# Side-chain swaps in a minibinder against a Vulcanisaeta Roadblock/LC7 protein

The starting design is an 87-residue, four-helix minibinder that lies against a Roadblock/LC7 family protein from Vulcanisaeta, possibly one domain of it. All structures and outcomes here are model predictions, not experimental findings.

Target sequence: MNSDIQRIINEVRSSAEEIISESPDQIRAVYIMDREGTVITYVTNTILINAGNTFFAAPRFISSLKGLVSALPIGNVNYVLMQGVDGIIQLMNIRDAGYIMVIINSEASIGLIRIILEKYTDKLYDLLRKLLSVSEEEIIEVINVEITPKDIEDVINFIKSKAVI

Starting design: SLSEEELKEVYRILKFLADLLEKAVKKAIEKGEDIYPIIYDYIKAVKLLLKGAEQKLGYPFLVQVRKFRRKNLTKEEAEEIIRKYFN

The two are predicted to dock like this:
């Protein structure tokens, strides 16, 4: 079970790496997200973006987007283009299994980048739909970490140094 | 290996986790509760952050932070700290 989940996550990341490699001059970052906007993985050519802020902002954005369009007669969100002063964001729904979000240069070919994303929707759909039945705890368990007595001791010493105890 | 910019982001998130730890431990002491589970959850979050950052994975960090928050802090307490470090 965990080896299958690890493989799926590795393939999702590999897909993101392939996407950015198709147009490295134009694509700054690729984010692959689940249905709630939780970032599964990301790849960047540059660190122009505060990744921590993105991790917290993306679920809020997806929730707000769904709320906005739910009262409108256009159905589920399929594709969103956001043109900013310093860049462009393309968000593509992967048949309700998750999202691709790319950050691209202002001068980038919007149409070409969209075609690149569409090349990967079938593969990403197959991968992401397999994660729909997988709990967050199961995904976390794939990244095996060990906690030692020294780790505990170090944190206790840290807390003491901050006069919390 | 991590770039300089990635290390700065990791450092900011580590400071965020440290503030969560301090507040959760202080609250537990006020209630006479055991702090060991809080320390364990913190260490897990830190190690998942570091390993996830090497693998460019966001999911384990966000999930562990949400779990830590739900167990140890009210929504209001956690949101105050989140606003300090994230926008």
């Amino acid at each position: 079970m965990n080896s299958d989940i690890q493989r799926i996550i590795n393939e999702v990341r590999s897909s993101a790496e392939e996407i950015i490699s198709e147009s490295p001059d134009q694509i700054r970052a690729v984010y692959i997200m689940d249905r709630e906007g939780t970032v599964i993985t990301y790849v960047t050519n540059t660190i122009l973006i505060n990744a921590g802020n993105t991790f917290f902002a993306a679920p809020r954005f997806i929730s707000s987007l769904k709320g906005l369009v739910s009262a409108l007669p256009i159905g589920n969100v399929n594709y969103v283009l956001m043109q900013g002063v310093d860049g462009i964001i393309q968000l593509m729904n992967i048949r309700d299994a998750g999202y691709i979000m790319v950050i691209i240069n202002s001068e980038a070919s919007i149409g070409l980048i969209r075609i690149i994303l569409e090349k990967y929707t079938d593969k990403l759909y197959d991968l992401l739909r397999k994660l729909l039945s997988v709990s967050e705890e199961e995904i976390i368990e794939v990244i095996n970490v060990e906690i030692t007595p020294k780790d505990i001791e170090d944190v206790i010493n840290f807390i003491k140094s901050k006069a919390v105890i | 290996s991590l770039s300089e910019e990635e290390l700065k982001e990791v450092y900011r998130i580590l400071k965020f986790l440290a503030d969560l730890l301090e507040k959760a431990v202080k609250k537990a002491i006020e209630k006479g509760e055991d702090i060991y589970p809080i320390i364990y959850d913190y260490i897990k979050a830190v190690k998942l952050l570091l390993k996830g950052a090497e693998q460019k994975l966001g999911y384990p960090f966000l999930v562990q932070v949400r779990k830590f928050r739900r167990k140890n802090l009210t929504k209001e307490e956690a949101e105050e700290i989140i606003r300090k470090y994230f926008n």

Binder helices 1 and 2 meet a hydrophobic stretch near the target's C-terminus, including Ile152, Val155, Phe158 and Ile159. Helix 2 also follows the target loop from Ile143 to Ile147. Helix 3 sets Tyr59 against target Val39 and Ile40 and pairs basic residues with target Glu136 and Glu137, while helix 4 reaches target Gly52, Asn53 and Phe56.

Each mutant is built from, and compared with, the best binder so far, called the current lead.

## Ile39Leu/Lys47Ile/Leu48Ile

Ile39Leu/Lys47Ile/Leu48Ile is far less likely to bind, by the model. In the lead's helix 2, Ile39 and Leu48 make hydrophobic contacts, while Lys47 forms a salt bridge with target Asp151 and a hydrogen bond to the backbone of target Glu146. Isoleucine's side chain can make neither bond. That is a plausible cost, but the mutant has no reliable placement, and the swaps cannot be separated.

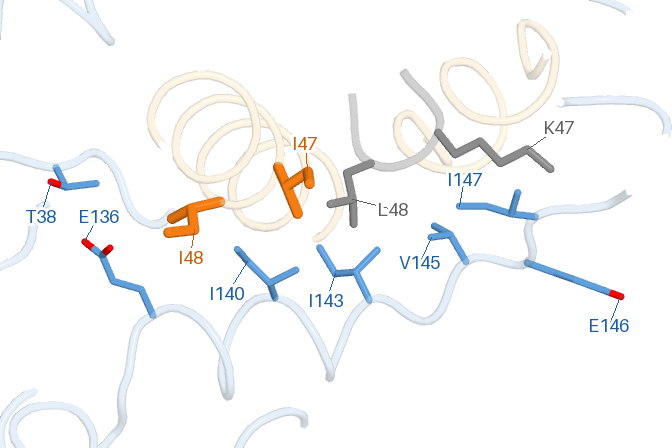
Leu48Ile and Lys47Ile laid onto the lead's pose, with old side chains gray, new ones orange, and target residues, including Ile140, Ile143 and Glu146, blue. Dashes in these pictures mark polar contacts in a single prediction; the text follows the consensus of the predictions, so the two can differ.

## Lys44Tyr/Lys47Gln/Phe61Leu

Lys44Tyr/Lys47Gln/Phe61Leu is predicted to destabilize the complex severely, leaving its geometry uncertain. Binder Lys44 and Phe61 only graze the target in the lead, so suspicion falls on position 47. Glutamine can still donate a hydrogen bond, but it has no charge to pair with target Asp151.

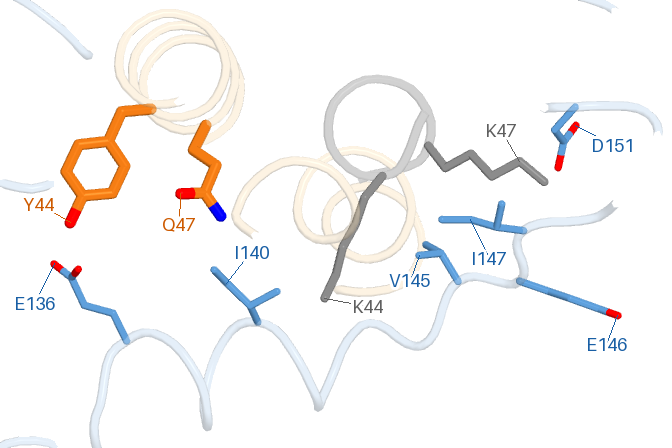
Lys47Gln and Lys44Tyr overlaid on the lead's pose near target Val145, Glu146 and Asp151.

## Gln55Lys

Gln55Lys alone is expected to reduce affinity sharply. The glutamine sits in a binder loop and just brushes target Arg13 and Thr41. A new positive charge might repel that arginine, but the model cannot place the mutant with confidence, and such slight contacts do not explain so large an effect.

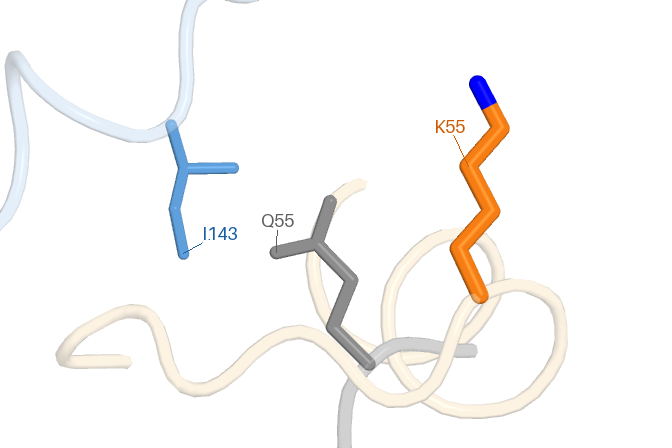
Gln55Lys superimposed on the lead's pose, with target Ile143.

## Glu22Leu/Tyr40Arg/Asn87Ser

With Glu22Leu/Tyr40Arg/Asn87Ser, the design is predicted to bind much more tightly. On binder helix 1, Glu22 touches only target Val164, whereas Leu22 also reaches target Phe158, Ile159 and Lys162. Trading a carboxylate for a hydrocarbon probably suits this largely nonpolar patch, although no mutant isolates that swap.

Binder Arg40 has less contact with target Ile147 than the tyrosine it replaces, and Ser87 has no lasting partner. Elsewhere, binder Arg70 gains a salt bridge to target Glu136. This mutant becomes the current lead, and all three swaps carry forward.

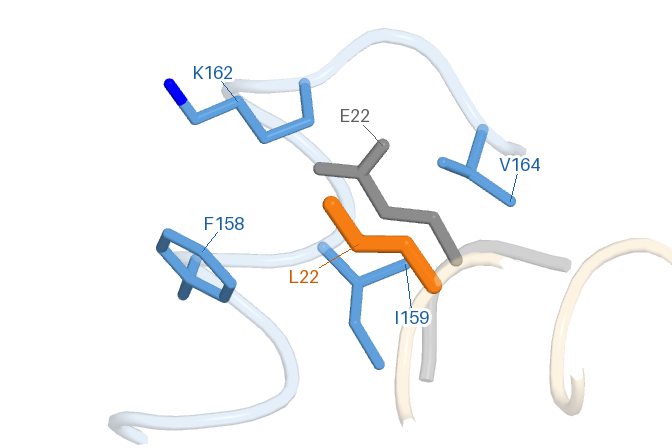
Glu22Leu beside target Phe158, Ile159, Lys162 and Val164.

## Arg12Tyr/Ile39Asn/Ser87Ala

Arg12Tyr/Ile39Asn/Ser87Ala is predicted to be very harmful, and no dependable complex emerges. Binder Arg12 and Ser87 lack stable target contacts in the lead, but Ile39 rests against target Ile152, Val155 and Ile159. The likeliest problem is the asparagine, whose amide would give up water without finding hydrogen-bond partners among those side chains.

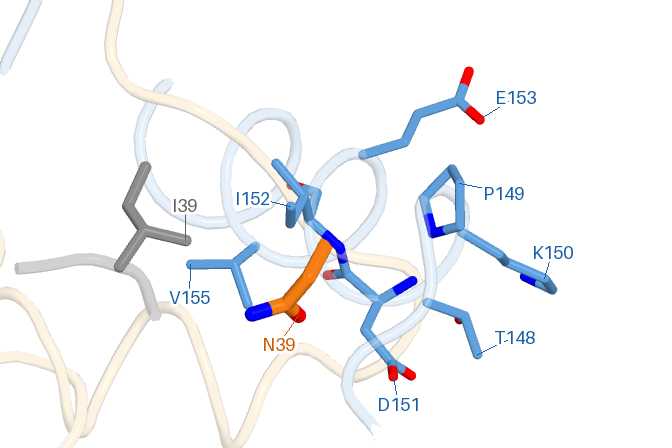
Ile39Asn laid onto the lead's pose near target Asp151, Ile152 and Val155.

## Leu22His/Tyr42Glu/Leu57Phe

Much weaker binding is predicted for Leu22His/Tyr42Glu/Leu57Phe. In the lead, binder Leu22 covers the patch around target Phe158, binder Tyr42 leans on target Val155, and binder Leu57 has no persistent contact. Histidine and glutamate both bring polarity to hydrophobic surfaces, which may account for the result, though the mutant's own contacts are unresolved.

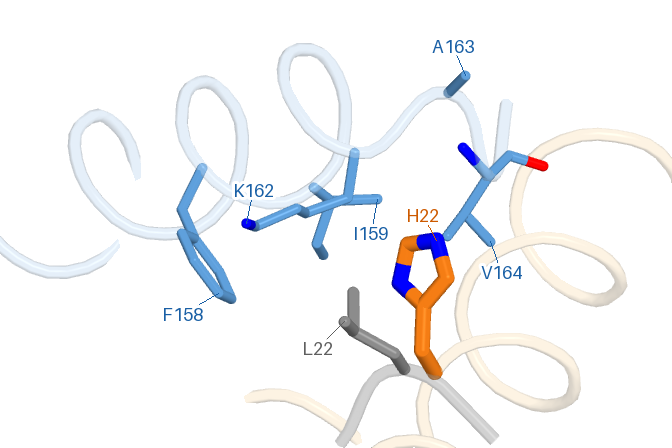
Leu22His overlaid on the lead's pose beside target Phe158, Ile159 and Lys162.

## Leu22Pro

By the model, Leu22Pro makes the design far less likely to bind. No trustworthy arrangement is found, but chemistry suggests two costs. Proline lacks leucine's reach toward target Phe158 and Ile159, and with no backbone amide hydrogen it may also distort binder helix 1.

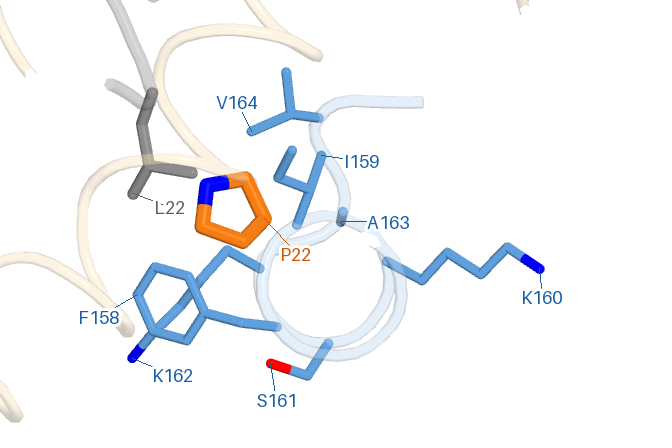
Leu22Pro set onto the lead's pose alongside the target stretch from Phe158 to Val164.

## Gln64Ala

Gln64Ala is expected to enhance affinity greatly. This helix 3 position touches target Ile140 both before and after the swap. Alanine favors helices and avoids holding a polar amide against a hydrophobic residue, so it may let the helix settle more comfortably.

Elsewhere, binder Glu9 gains contacts with target Asn50 and Ala51, and binder Leu62 with target Thr38, while a few others lapse, including binder Leu22 with target Val164. The swap is kept, and this mutant becomes the current lead.

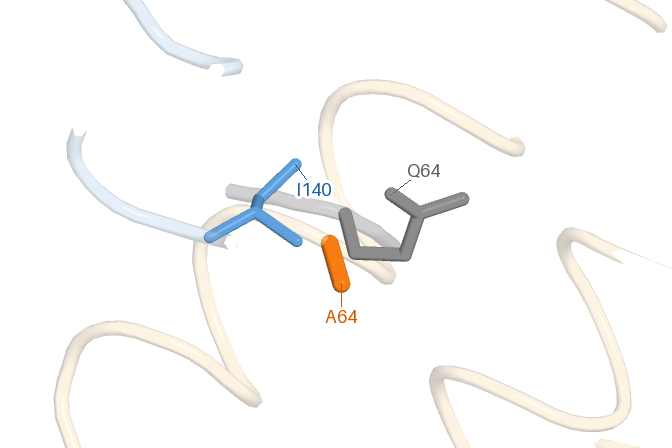
Gln64Ala next to target Ile140.

## Leu22Ile/Lys47Arg/Lys51Met

Leu22Ile/Lys47Arg/Lys51Met is predicted to destabilize the complex strongly, with no clear binding mode remaining. In the lead, binder Lys47 and Lys51 hydrogen-bond to the target backbone at Glu146 and Asn144, respectively. Methionine cannot donate such a bond, and arginine keeps the charge but changes its geometry. At binder position 22, isoleucine branches closer to the backbone than leucine. Any of these could contribute.

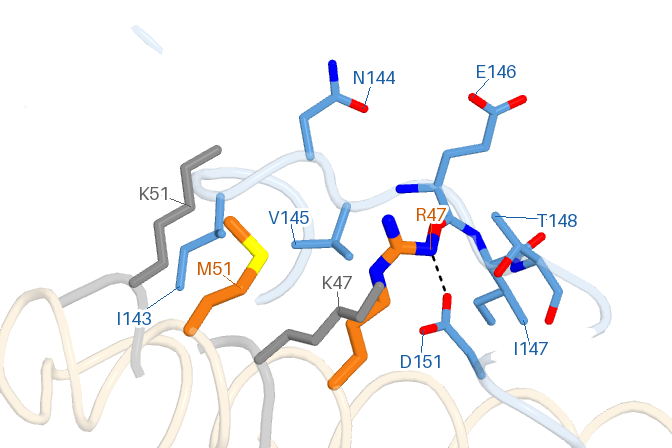
Lys47Arg and Lys51Met with target Ile143, Asn144, Glu146 and Asp151.

## Lys26Val/Lys47Asp/Leu57Arg

For Lys26Val/Lys47Asp/Leu57Arg, the model predicts far weaker binding and cannot settle on a placement. Binder Lys26 only skims target Val164 in the lead, so the other swaps offer likelier explanations. Aspartate at 47 would face the like charge of target Asp151, and arginine at 57 would put a charge where leucine meets target Phe55.

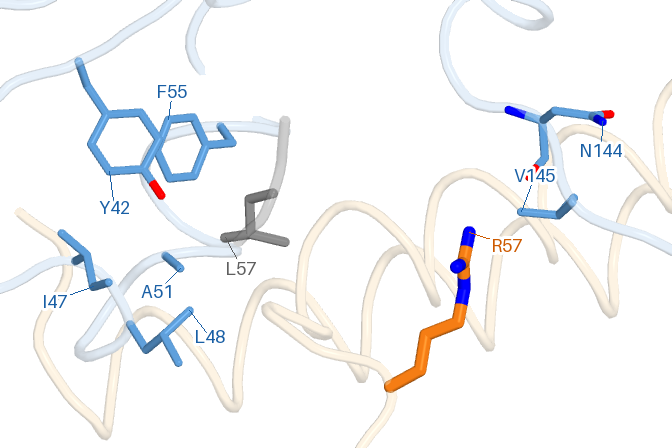
Leu57Arg laid onto the lead's pose near target Tyr42, Ala51 and Phe55.

## Glu6Tyr/Ile43Met/Lys67Arg

Glu6Tyr/Ile43Met/Lys67Arg is expected to reduce affinity substantially. Binder position 6 stays uninvolved, and Arg67 preserves the salt bridge to target Glu137. On helix 2, Met43 keeps target Asp151 and Val155 but loses target Ile147 and Ile152, suggesting that branched isoleucine fills this corner better. Binder Glu9 also loses its contacts with target Asn50 and Ala51.

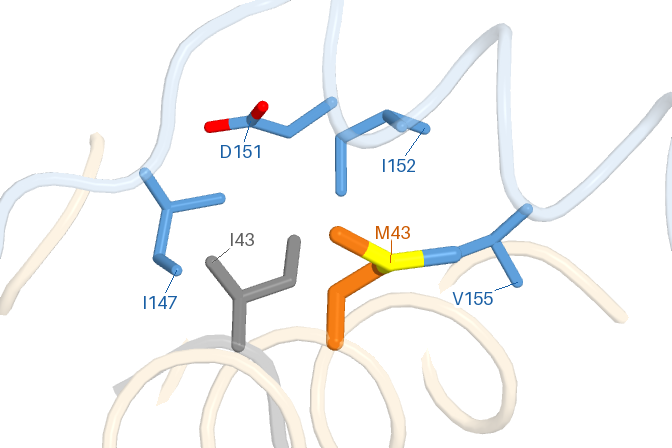
Ile43Met among target Ile147, Asp151, Ile152 and Val155.

## Glu6Trp/Lys44Phe/Tyr59Asp

The model rates Glu6Trp/Lys44Phe/Tyr59Asp as very harmful. Binder Tyr59 nestles among target Ile9, Thr38, Val39, Ile40 and Ile139 and hydrogen-bonds to target Asp34. Aspartate exchanges all this for a salt bridge with target Arg13, probably a poor trade for a filled pocket. Binder Phe44 also gives up the lysine's salt bridge to target Glu141, and a new contact between binder Trp6 and target Ile47 does not rescue the mutant.

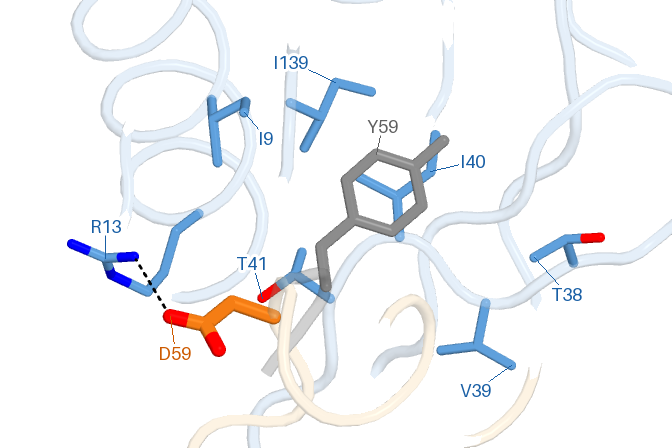
Tyr59Asp with target Ile9, Arg13, Val39, Ile40 and Ile139.

## Ser87Glu

Ser87Glu is predicted to be harmless, with no clear benefit. Either side chain at the binder's C-terminus makes only glancing contact with target Asn53, so the added charge can presumably stay in water. The current lead keeps serine.

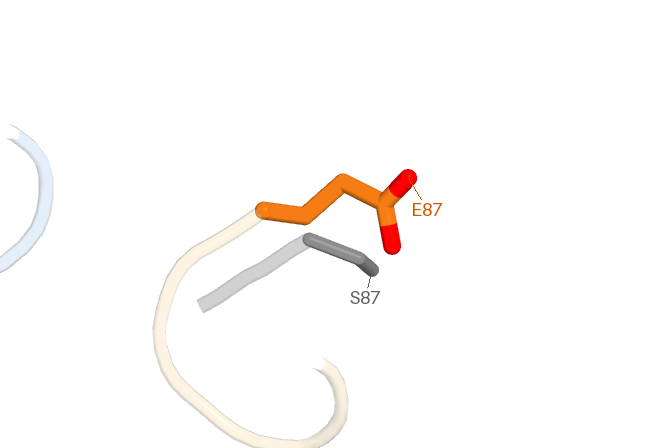
Ser87Glu, with no target residue near enough to be drawn.

## Ile43Asn/Tyr59Leu/Arg70Leu

The Ile43Asn/Tyr59Leu/Arg70Leu mutant is much less likely to bind, by the model, and its position on the target is uncertain. Each swap removes something the lead uses: a hydrophobic partner for target Ile152 and Val155, an aromatic ring whose hydroxyl bonds to target Asp34, and a salt bridge to target Glu136. Their separate costs are unknown.

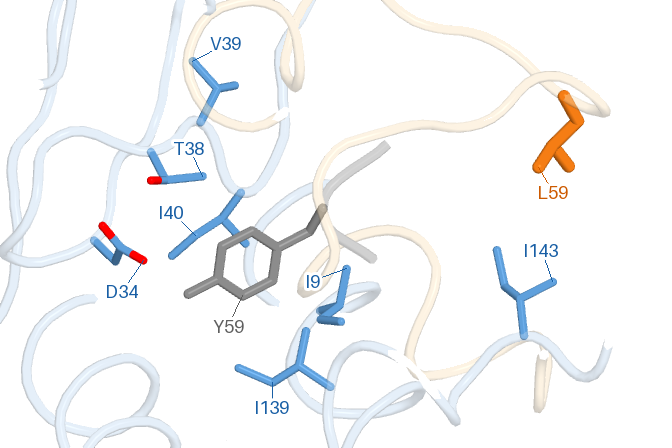
Tyr59Leu overlaid on the lead's pose among target Ile9, Asp34, Ile40 and Ile139.

## Ile39Met

Ile39Met is expected to leave affinity about the same. The methionine keeps contact with target Val155 and Ile159 and exchanges target Ile152 for Ile156. This part of the target helix seems to accept more than one hydrophobic shape. The swap is not carried forward.

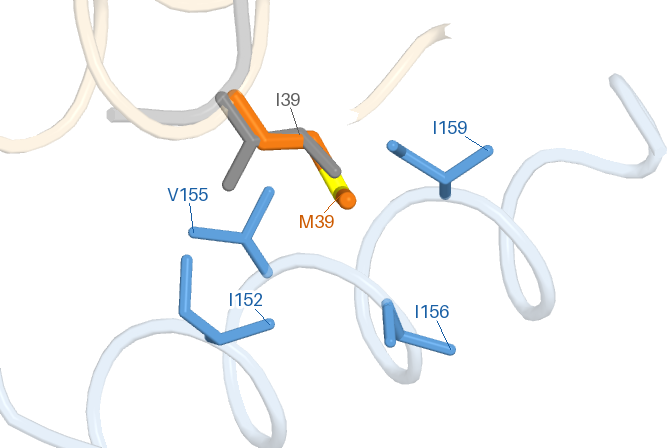
Ile39Met against target Ile152, Val155, Ile156 and Ile159.

## Leu21Phe/Tyr42Phe/Ala64Phe

Leu21Phe/Tyr42Phe/Ala64Phe is predicted to bind far more weakly. All three positions keep their partners, and binder Phe21 adds target Val155. However, binder Glu9 loses target Ala51, and binder Leu22 loses target Ile159. Extra bulk at 21 or 64 may shift the binder, which would fit the predicted benefit of a small residue at 64.

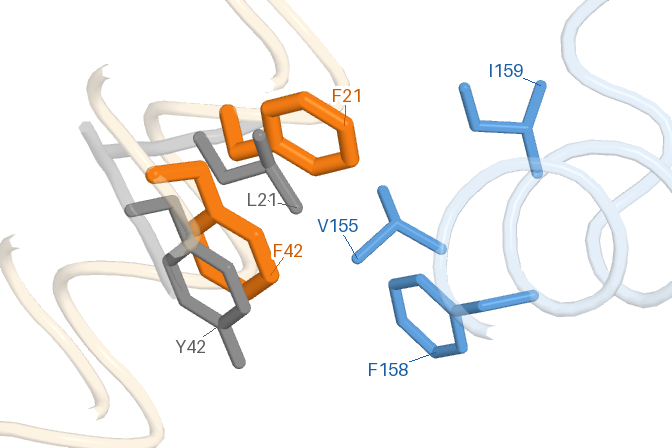
Leu21Phe and Tyr42Phe near target Val155, Phe158 and Ile159, with the lead laid onto the mutant's pose.

## Leu22Gln/Tyr59Phe/Phe86Tyr

A large drop in affinity is expected from Leu22Gln/Tyr59Phe/Phe86Tyr. Binder Gln22 retains only target Phe158. Binder Phe59 stays in the pocket but, lacking a hydroxyl, loses the hydrogen bond to target Asp34, and its contact with target Val39 also goes. Binder Tyr86 keeps the phenylalanine's partners, so the first two swaps are the more probable causes.

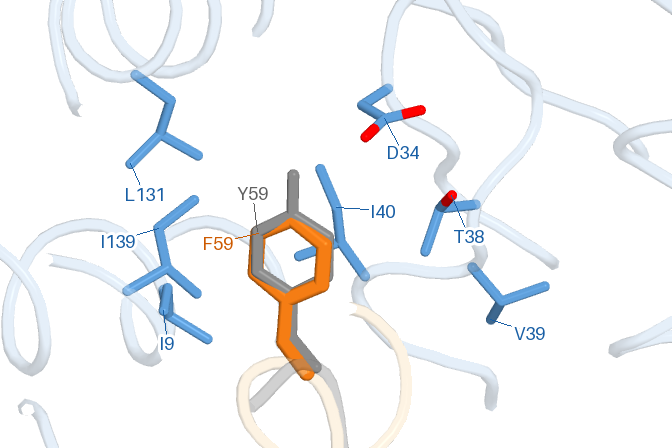
Tyr59Phe with target Ile9, Asp34, Thr38, Ile40 and Ile139.

## Glu22Leu/Tyr40Arg/Gln64Ala/Asn87Ser together

The best design overall carries Glu22Leu/Tyr40Arg/Gln64Ala/Asn87Ser. It is predicted to bind much more tightly than the start, through a confidently modelled interface.

Final design: SLSEEELKEVYRILKFLADLLLKAVKKAIEKGEDIYPIIRDYIKAVKLLLKGAEQKLGYPFLVAVRKFRRKNLTKEEAEEIIRKYFS

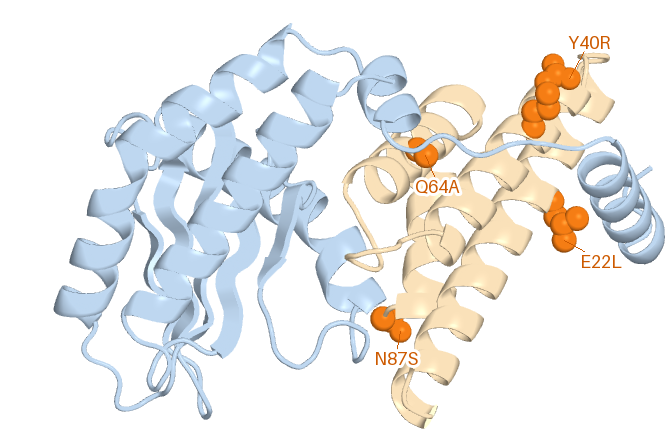
The whole final complex, with the target pale blue, the binder pale orange, and side chains that differ from the start as orange spheres.

## What this target wants from a binder

The predictions favor a hydrophobic face against the target helix spanning Ile152 to Ile159: leucine at binder position 22, isoleucine or methionine at 39, and isoleucine at 43. Along the neighboring target loop, they favor binder Lys47 and Lys51, which bond to its backbone, with Lys47 also pairing with target Asp151.

On binder helix 3, they favor Tyr59 for both its ring and its hydroxyl, a small alanine at 64 opposite target Ile140, and basic residues at 66, 67 and 70 facing target Glu136 and Glu137. Binder position 87 accepts serine or glutamate.

The predictions disfavor proline at binder position 22 and lysine at 55, each tested alone. They also argue against polar swaps on the hydrophobic face, replacing Lys47 or Tyr59, and added bulk at 21 or 64, though these lessons come from combined swaps and are less certain for any one position.